# Exploring a minibinder against a DinB-like protein

The target is a DinB-like domain-containing protein from Flavobacteriaceae.

Target sequence: MSLSSKQLASRLSQVILNGTWIANTNYKDQLTNLDYKIAIYKYNNLNSIAELTFHISYYIEGILAYFNTGKLTIKDKHSFNLPKINNQDEWENLLTNFWKQTERLLSKIEELSESDFTKPFFNIAYGDYLRNINGLIEHAYYHLGQIVLIKKLISK

Starting minibinder: GEDEDEEEESRRLLDRAAKYLEKAVDGDEKALLALAELMEENEGEPFWENFYEIVFQLLAALQFLKEEEEEG

The two are predicted to dock like this:
């Protein structure tokens, strides 16, 4: 395990599971104990918190599957296809899966060598592994900002 | 060029986002909504990269507002 792979895994863990320095919050902090009715509510037709959560979870699962199989099955048009959430248990099951799949991806990232980081991720159009892992982290922070804004709008 | 057009558009969006953030920190609910709408309308790699640093300022500012509500 290289220092770079440990640092990247730590950054992803911080945004999703355990917040630290800059944001002092993370997805788990924002979503734990959230009422499912709030999570699925579309304030002013904005994407719901649940849709944004599913969106990031979808990419985490797809990248993890790529690491495991060598096949990239992610389709952007499906990234907001949130399954219907009918109750609190279904919402919390989505979250539990999100945490578990994130932890699995962290383990895979930690296994990367420095030479892996410059390899093409899937194909040349997607860039290398380092760019895609950094992009996932940046993407996750962006949508975390949206979630926090939406929570603020709903609470007022 | 096309790259220069994207950079200029990104700067204009960042300027708008910064103005909305300033008003949102002061409690302007219309600015909160405008910022949320701007972020949803412009999610994508060029804006993510340019907005990334401001996201941390946004999160810090919103955590401050959350703490005030809990204290009040």
């Amino acid at each position: 395990m290289s220092l770079s792979s440990k640092q990247l895994a730590s950054r992803l863990s911080q945004v999703i599971l355990n917040g630290t320095w800059i944001a002092n919050t993370n997805y788990k902090d924002q979503l734990t104990n959230l009422d499912y009715k709030i999570a699925i509510y579309k304030y002013n037709n904005l994407n719901s918190i649940a849709e944004l959560t599913f969106h990031i979870s979808y990419y985490i699962e797809g990248i993890l599957a790529y690491f495991n199989t060598g096949k990239l099955t992610i389709k952007d048009k499906h990234s907001f296809n949130l399954p219907k959430i009918n109750n609190q248990d279904e919402w919390e099951n989505l979250l539990t899966n999100f945490w578990k799949q994130t932890e699995r991806l962290l383990s895979k990232i930690e296994e990367l060598s420095e030479s892996d980081f410059t390899k093409p991720f899937f194909n040349i159009a997607y860039g290398d592994y380092l760019r895609n892992i950094n992009g996932l982290i940046e993407h996750a922070y962006y949508h975390l900002g949206q979630i926090v804004l939406i929570k603020k709008l709903i609470s007022k | 060029g096309e790259d220069e057009d994207e950079e200029e558009e990104s700067r204009r969006l960042l300027d708008r986002a910064a103005k909305y953030l300033e008003k949102a920190v002061d409690g302007d609910e219309k600015a909160l909504l405008a910022l949320a709408e701007l972020m949803e309308e412009n999610e994508g790699e060029p804006f993510w990269e340019n907005f990334y640093e401001i996201v941390f300022q946004l999160l810090a500012a919103l955590q401050f507002l959350k703490e005030e509500e809990e204290e009040g």

Every structure and binding outcome described here is a computational prediction rather than a measurement.

## 1. Leu33Arg and Glu69Met

Binder Leu33, in helix 2, rests against target Tyr43, Asn44 and Leu153, while Glu69, in the tail, forms salt bridges with target Lys152 and Lys156. What is the net effect on binding of substituting Leu33Arg and Glu69Met into the starting design?

A large predicted loss, with no reliable placement on the target. Putting charge on a largely hydrophobic patch could be responsible, as could removing the salt bridges.

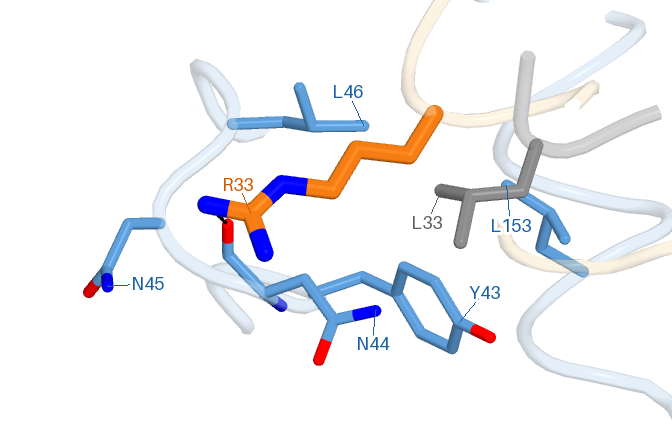
Leu33Arg near target Tyr43, Asn44 and Leu153, with the old side chain gray, the new one orange and target residues blue. Each close-up shows one of several predicted models, with close polar atoms joined by dashes; the text counts only contacts that most of the models share.

## 2. Ala36Ile, Glu40Asp and Leu59Ile

In binder helix 2, Ala36 touches target Leu149, and Glu40 contacts target Leu46 and hydrogen-bonds to the target's Asn47 backbone. Leu59, in helix 3, meets target Ala23, Leu144, Gly145 and Val148. If Ala36Ile, Glu40Asp and Leu59Ile were the only differences from the running best, would binding remain the same?

No, it is predicted to fall sharply, and the complex becomes uncertain. Isoleucine may crowd position 36, or the shorter aspartate may miss the hydrogen bond.

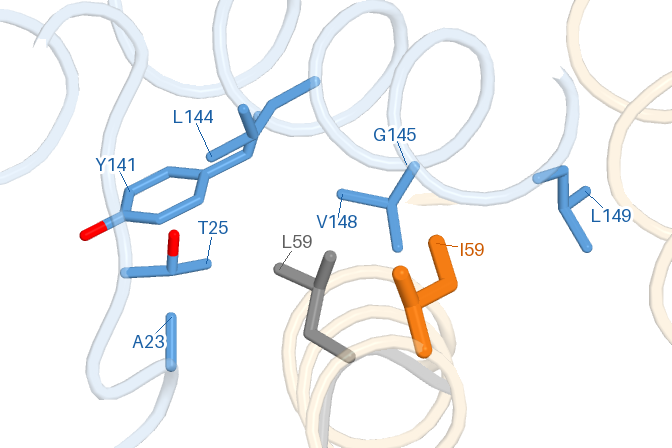
Leu59Ile laid onto the earlier pose, near target Ala23, Leu144, Gly145 and Val148.

## 3. Leu62Val

Binder Leu62 ends helix 3, lying against target Val148 and Leu149. Would Leu62Val be a gain or a loss for binding?

A large loss in the prediction, with no dependable binding arrangement. Valine is one carbon shorter, and this version of the binder may rely on leucine's reach.

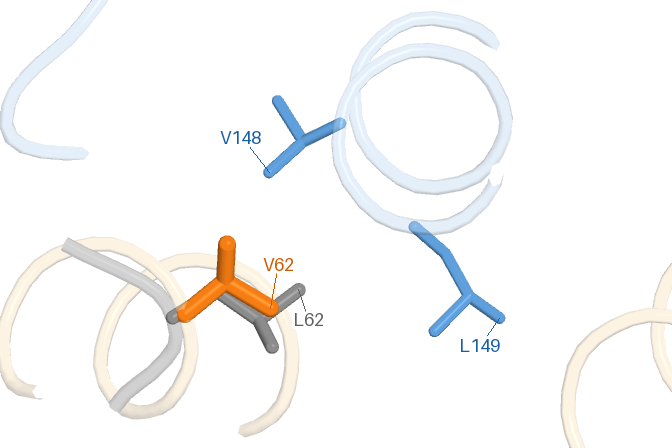
Leu62Val beside target Val148 and Leu149.

## 4. Leu59Ala and Gln63Leu

Binder Leu59 covers the patch around target Gly145. Gln63, just past helix 3, touches target Thr25 and hydrogen-bonds to target Gln30. Might Leu59Ala with Gln63Leu make this a weaker binder?

Yes, it is predicted to be weaker. The binder shifts, Ala59 makes no lasting contact, and Leu63 meets target Lys152. Binder Phe51, Phe56 and Leu62 each lose a contact too, suggesting that the lost bulk or hydrogen bond helped seat helix 3.

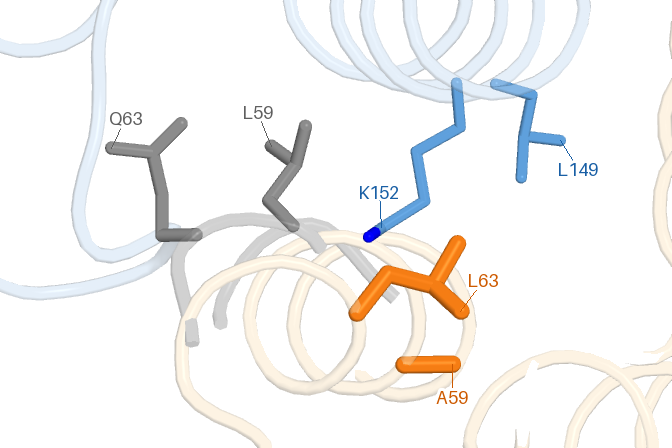
Leu59Ala and Gln63Leu near target Leu149 and Lys152, with the old binder laid onto the new pose.

## 5. Glu43Val and Leu62Tyr

Binder Glu43, in the loop between helices 2 and 3, leans on target Tyr142 and His143, and Leu62 on target Val148 and Leu149. Would the Glu43Val, Leu62Tyr candidate bind better or worse than the running best?

Worse, according to the prediction, which leaves its position unresolved. Tyrosine may be too bulky at 62, or the loop may prefer a polar residue.

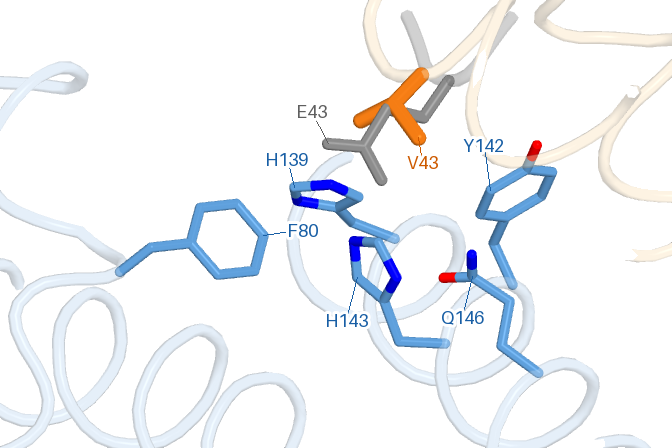
Glu43Val near target Tyr142, His143 and Gln146.

## 6. Ala36Asp and Glu45Arg

Binder Ala36 faces target Leu149, whereas loop residue Glu45 has no regular partner on the target. What is the net effect of Ala36Asp with Glu45Arg?

Predicted binding drops steeply, and no convincing complex forms. Burying aspartate against leucine is a plausible cause, since a carboxylate gives up water at great cost, though the charge reversal at 45 may contribute.

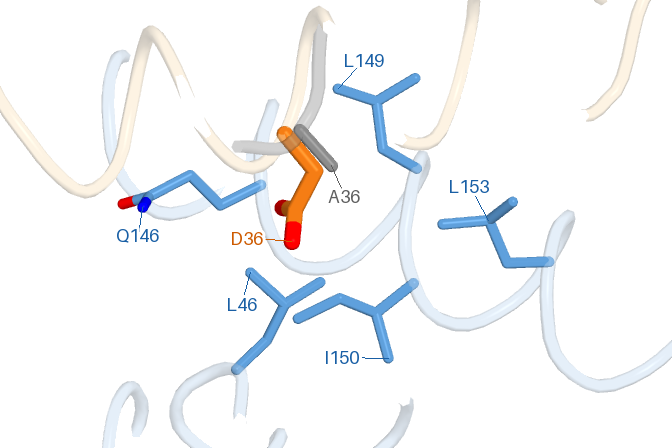
Ala36Asp laid onto the earlier pose, near target Leu46, Leu149 and Leu153.

## 7. Leu33Asp, Phe51Val and Phe56Tyr

Binder Leu33 contacts target Tyr43, Asn44 and Leu153. In helix 3, Phe51 meets target Tyr142, and Phe56 meets target Ile22 and Tyr141. With Leu33Asp, Phe51Val and Phe56Tyr, would binding remain the same?

No, a large decrease is expected, with no trustworthy pose. All three substitutions disturb hydrophobic contacts. Both charges tried at 33 accompany large losses, although neither is tested alone.

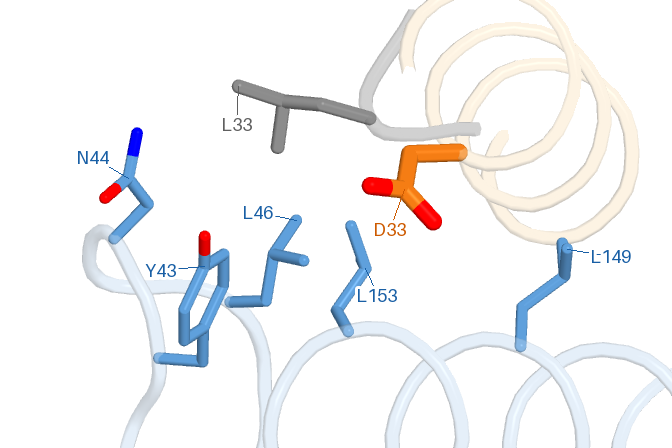
Leu33Asp laid onto the earlier pose, near target Tyr43, Leu46 and Leu153.

## 8. Glu29Arg and Trp48Arg

Binder Glu29, in helix 2, touches target Lys156, and Trp48, early in helix 3, lies against target His139 and Tyr142. Would Glu29Arg with Trp48Arg be a gain or a loss?

A predicted gain, and this candidate becomes the running best. Arg29 hydrogen-bonds to target Tyr43 and the backbone of target Leu153 and Lys156, and rests against those last two residues. Arg48 holds no consistent contact here, and binder Val55 and Leu59 each lose one. Arginine's reach toward backbone carbonyls at the end of a target helix may explain the gain, but the two substitutions are not separated.

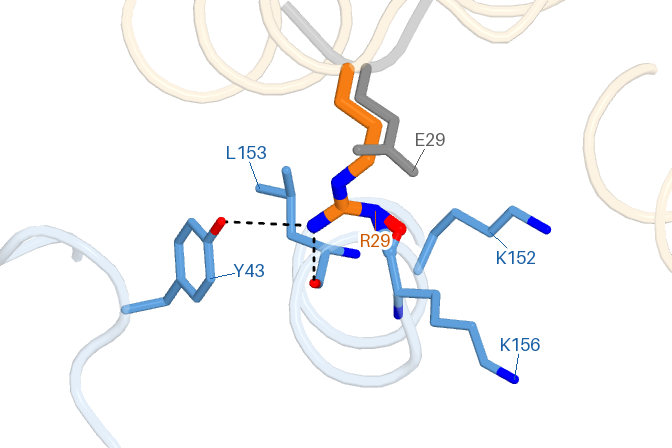
Glu29Arg beside target Tyr43, Leu153 and Lys156.

## 9. Phe56Ile

In the running best, binder Phe56 contacts only target Ile22. Does Phe56Ile weaken binding?

No, the prediction is stronger, and the substitution is kept. Ile56 reaches both target Ile22 and Tyr141. Binder Met39, Leu59 and Gln63 also pick up target Gly145, Leu144 and Thr25, respectively. The compact side chain probably lets the helices settle more closely.

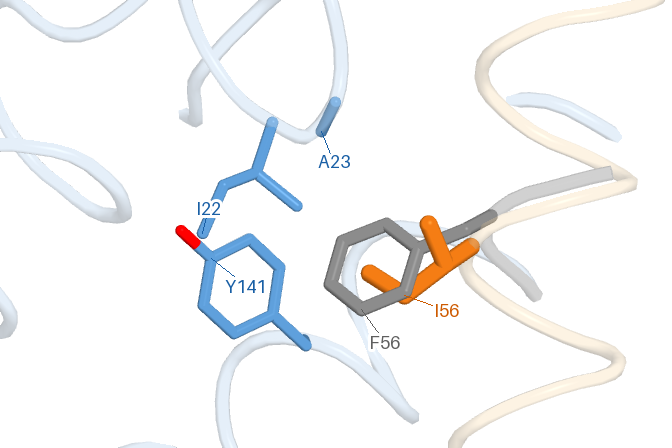
Phe56Ile beside target Ile22, Ala23 and Tyr141.

## 10. Leu38Gln and Ile56Leu

Binder Leu38, in helix 2, only grazes target Tyr142, while Ile56 sits against target Ile22 and Tyr141. Would Leu38Gln with Ile56Leu bind better or worse than the running best?

Far worse in the prediction, with no settled placement. Leucine branches farther from the backbone than isoleucine and may fit poorly. Alternatively, a polar residue at 38 may loosen the binder's own packing.

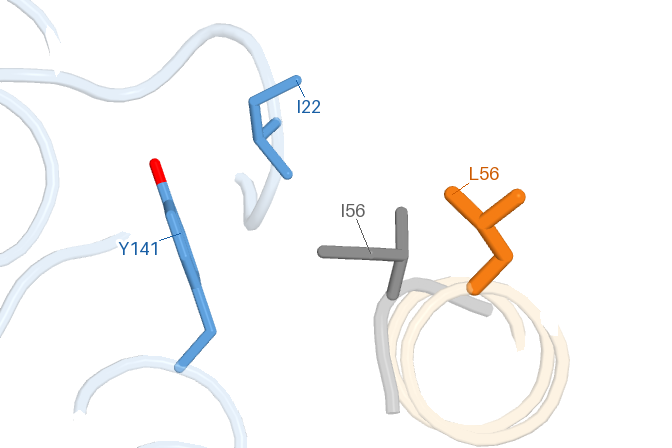
Ile56Leu beside target Ile22 and Tyr141.

## 11. Ala36Ile and Glu40Lys

Binder Ala36 touches target Leu149, and Glu40 contacts target Leu46 and hydrogen-bonds to the target's Asn47 backbone. What is the net effect of Ala36Ile with Glu40Lys?

A large computed loss. The binder adopts a different pose in which neither new residue keeps a target contact. Every replacement of Ala36 so far accompanies a large loss, suggesting little room there, though each comes with other substitutions.

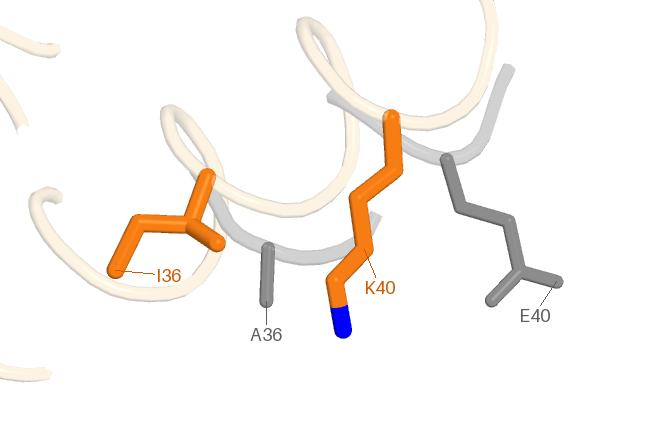
Glu40Lys and Ala36Ile, with the old binder laid onto the new pose and no target residues drawn.

## 12. Glu40Gln and Ala60Asn

Binder Glu40 reaches the target loop at Leu46 and Asn47, while Ala60, in helix 3, just brushes target Ala23. If Glu40Gln and Ala60Asn were the only differences, would binding remain the same?

No, it is predicted to increase, and both carry forward. Gln40 hydrogen-bonds to the backbone of target Asn45 and Asn47 and still touches Leu46. Asn60 hydrogen-bonds to the target's Ile22 backbone and rests on Ala23. Amides can both donate and accept hydrogen bonds, which probably suits these loop backbones, though either substitution could supply the gain.

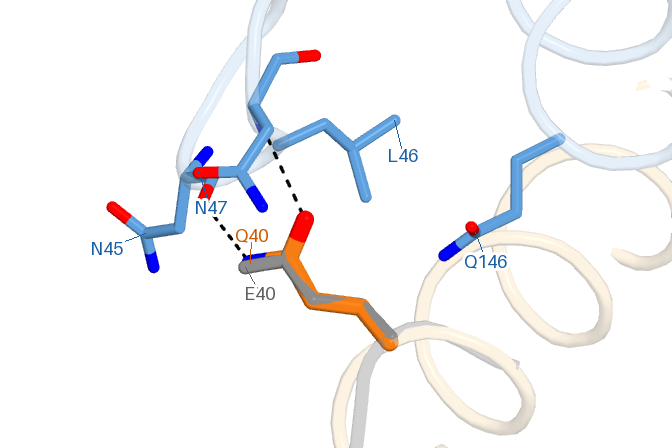
Glu40Gln beside target Asn45, Leu46 and Asn47.

## 13. Glu43Asp, Glu49His and Leu62Val

Binder Glu43 touches target Tyr142 and His143. Glu49, in helix 3, sits near the like charge of target Glu138, and Leu62 contacts target Val148, Leu149 and Lys152. Would Glu43Asp, Glu49His and Leu62Val together be a gain or a loss?

A modelled gain, so all three join the running best. His49 touches and hydrogen-bonds to target Glu138, plausibly turning repulsion into attraction. Asp43 retains only target Tyr142, and Val62 only target Val148, while binder Phe47, Leu59 and Leu65 gain contacts. Leu62Val alone is predicted to be very costly in the starting design, so its effect seems to depend on the rest of the interface.

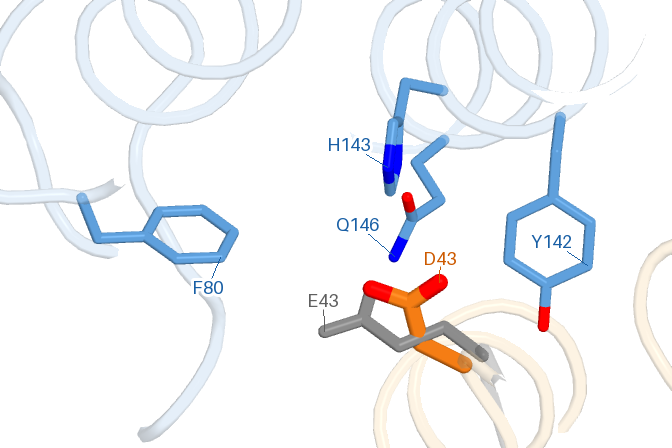
Glu43Asp near target Tyr142, His143 and Gln146.

## 14. Leu21Val and Leu59Ile

Binder Leu21, in helix 1, has no regular target contact, whereas Leu59 touches target Ala23, Tyr141, Leu144, Gly145 and Val148. Might Leu21Val with Leu59Ile make a weaker binder?

It is predicted to be roughly equivalent, and the running best stands. Val21 remains out of contact, and Ile59 keeps only target Leu144 and Gly145. New hydrogen bonds between binder Asn60 and target Asn24 may compensate. This hints that the other substitutions drive the loss in candidate 2.

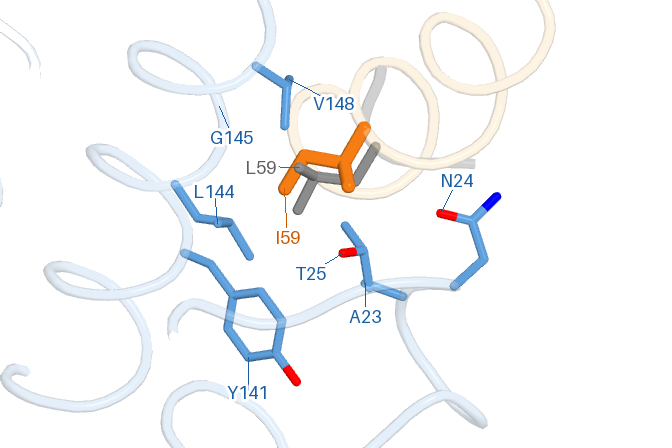
Leu59Ile near target Ala23, Leu144, Gly145 and Val148.

## 15. Arg11Lys, Leu59Ile and Gln63Met

Binder Arg11, in helix 1, has no steady target partner, Leu59 covers the patch around target Gly145, and Gln63 now only skims target Asn24. Would Arg11Lys, Leu59Ile and Gln63Met together bind better or worse than the running best?

About the same in the prediction, so none is kept. Lys11 stays out of contact, Ile59 touches target Ala23, Leu144 and Gly145, and Met63 spreads across target Asn24, Thr25, Gln30 and Val148. These added contacts bring no evident benefit, perhaps because they lie in mostly polar surroundings.

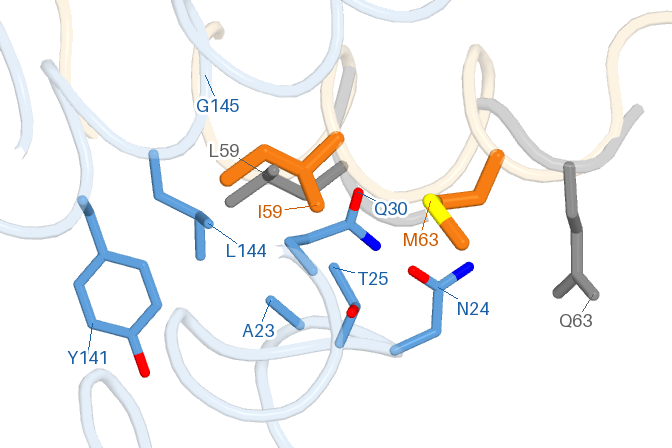
Leu59Ile and Gln63Met near target Asn24, Thr25, Gln30 and Leu144.

## 16. Glu7Gln

Binder Glu7, in helix 1, makes no lasting contact with the target. What is the net effect of Glu7Gln?

Essentially none is predicted, and the running best is unchanged. Gln7 also stays off the interface. The hydrogen bonds between binder Asn60 and target Asn24 appear here too, so they may reflect small variations in pose rather than any particular substitution.

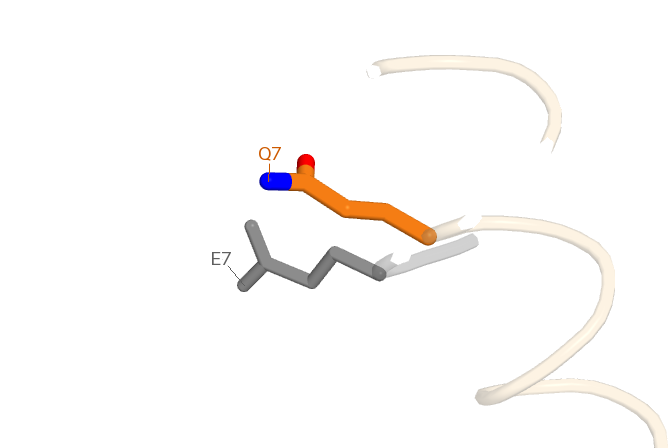
Glu7Gln, with no target residue close enough to be drawn.

## 17. Asn42Arg, Asp43Tyr and Leu59Trp

Binder Asn42, ending helix 2, lightly touches target Tyr142, and Asp43 rests on the same ring. Leu59 lies over target Gly145 and its neighbors. With Asn42Arg, Asp43Tyr and Leu59Trp, would binding remain the same?

No, it is expected to fall greatly, with no credible pose. All three add bulk. Tryptophan may overfill a site that accepts leucine or isoleucine, though the other two could also interfere.

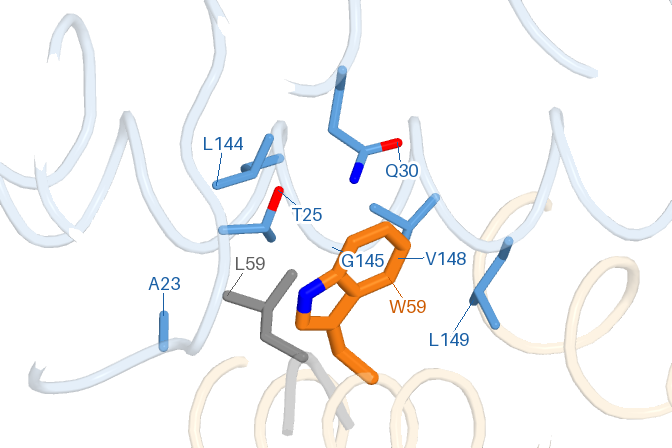
Leu59Trp laid onto the earlier pose, near target Ala23, Leu144, Gly145 and Val148.

## 18. Arg29Lys, Leu58Gly and Asn60Ala

Binder Arg29 hydrogen-bonds to target Tyr43 and the Leu153 backbone. In helix 3, Leu58 contacts target Gly145 and Leu149, and Asn60 hydrogen-bonds to the target's Ile22 backbone. Would Arg29Lys, Leu58Gly and Asn60Ala be a gain or a loss?

A predicted loss, and they are not kept. Lys29 holds target Leu153 but loses Tyr43 and Lys156, Gly58 has no stable contact, and Ala60 merely brushes the target loop. Each removes an interaction, and glycine may also destabilize the helix.

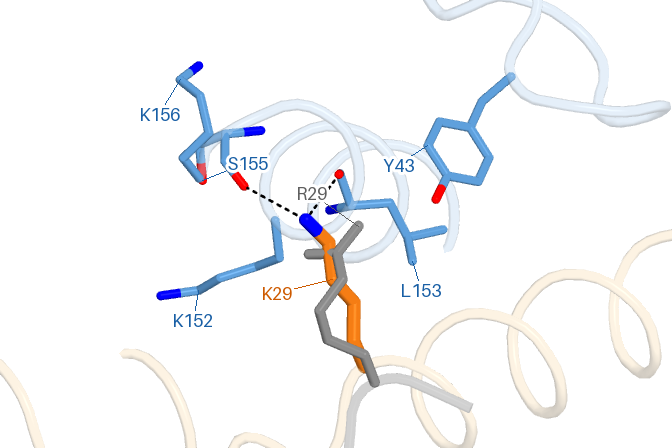
Arg29Lys beside target Tyr43, Leu153 and Lys156.

## What this target wants

Candidate 13 is the best overall, with a confidently modelled interface and far better predicted binding than the start. It carries Glu29Arg, Glu40Gln, Glu43Asp, Trp48Arg, Glu49His, Phe56Ile, Ala60Asn and Leu62Val.

Final minibinder: GEDEDEEEESRRLLDRAAKYLEKAVDGDRKALLALAELMQENDGEPFRHNFYEIVIQLLNAVQFLKEEEEEG

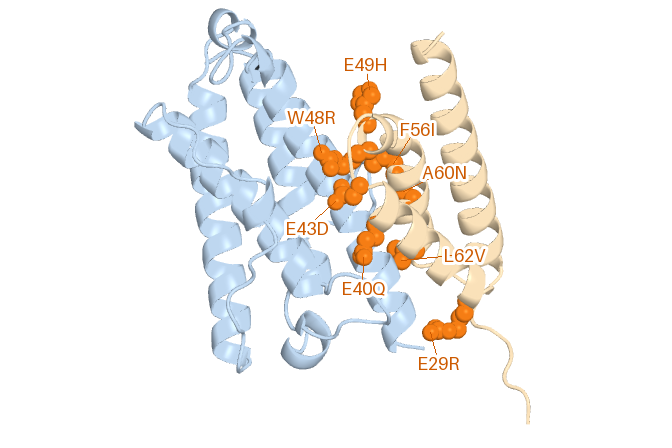
The whole final complex, with the target pale blue, the binder pale orange and side chains that differ from the start as orange spheres.

The predictions favor hydrophobic coverage of the target helix from Tyr141 to Leu153. Binder Leu32, Leu33, Leu35, Met39 and Leu58 provide much of it, with small Ala36 against target Leu149 and leucine or isoleucine at 59 over target Gly145. Binder Phe47, Phe51, Tyr52 and Val55 surround target Tyr141 and Tyr142, and compact Ile56 meets target Ile22.

Around this center, they favor matched polar partners: binder Arg29 for target Tyr43 and the Leu153 backbone, amides at 40 and 60 for target loop backbones, and histidine at 49 facing target Glu138.

They argue against charge at binder positions 33 and 36, extra bulk at 36, very small residues at 58 or 59, and large aromatics at 59 or 62. Most of these preferences are inferred from combined substitutions, and position 62 suggests that the same side chain can fare differently as the interface around it changes.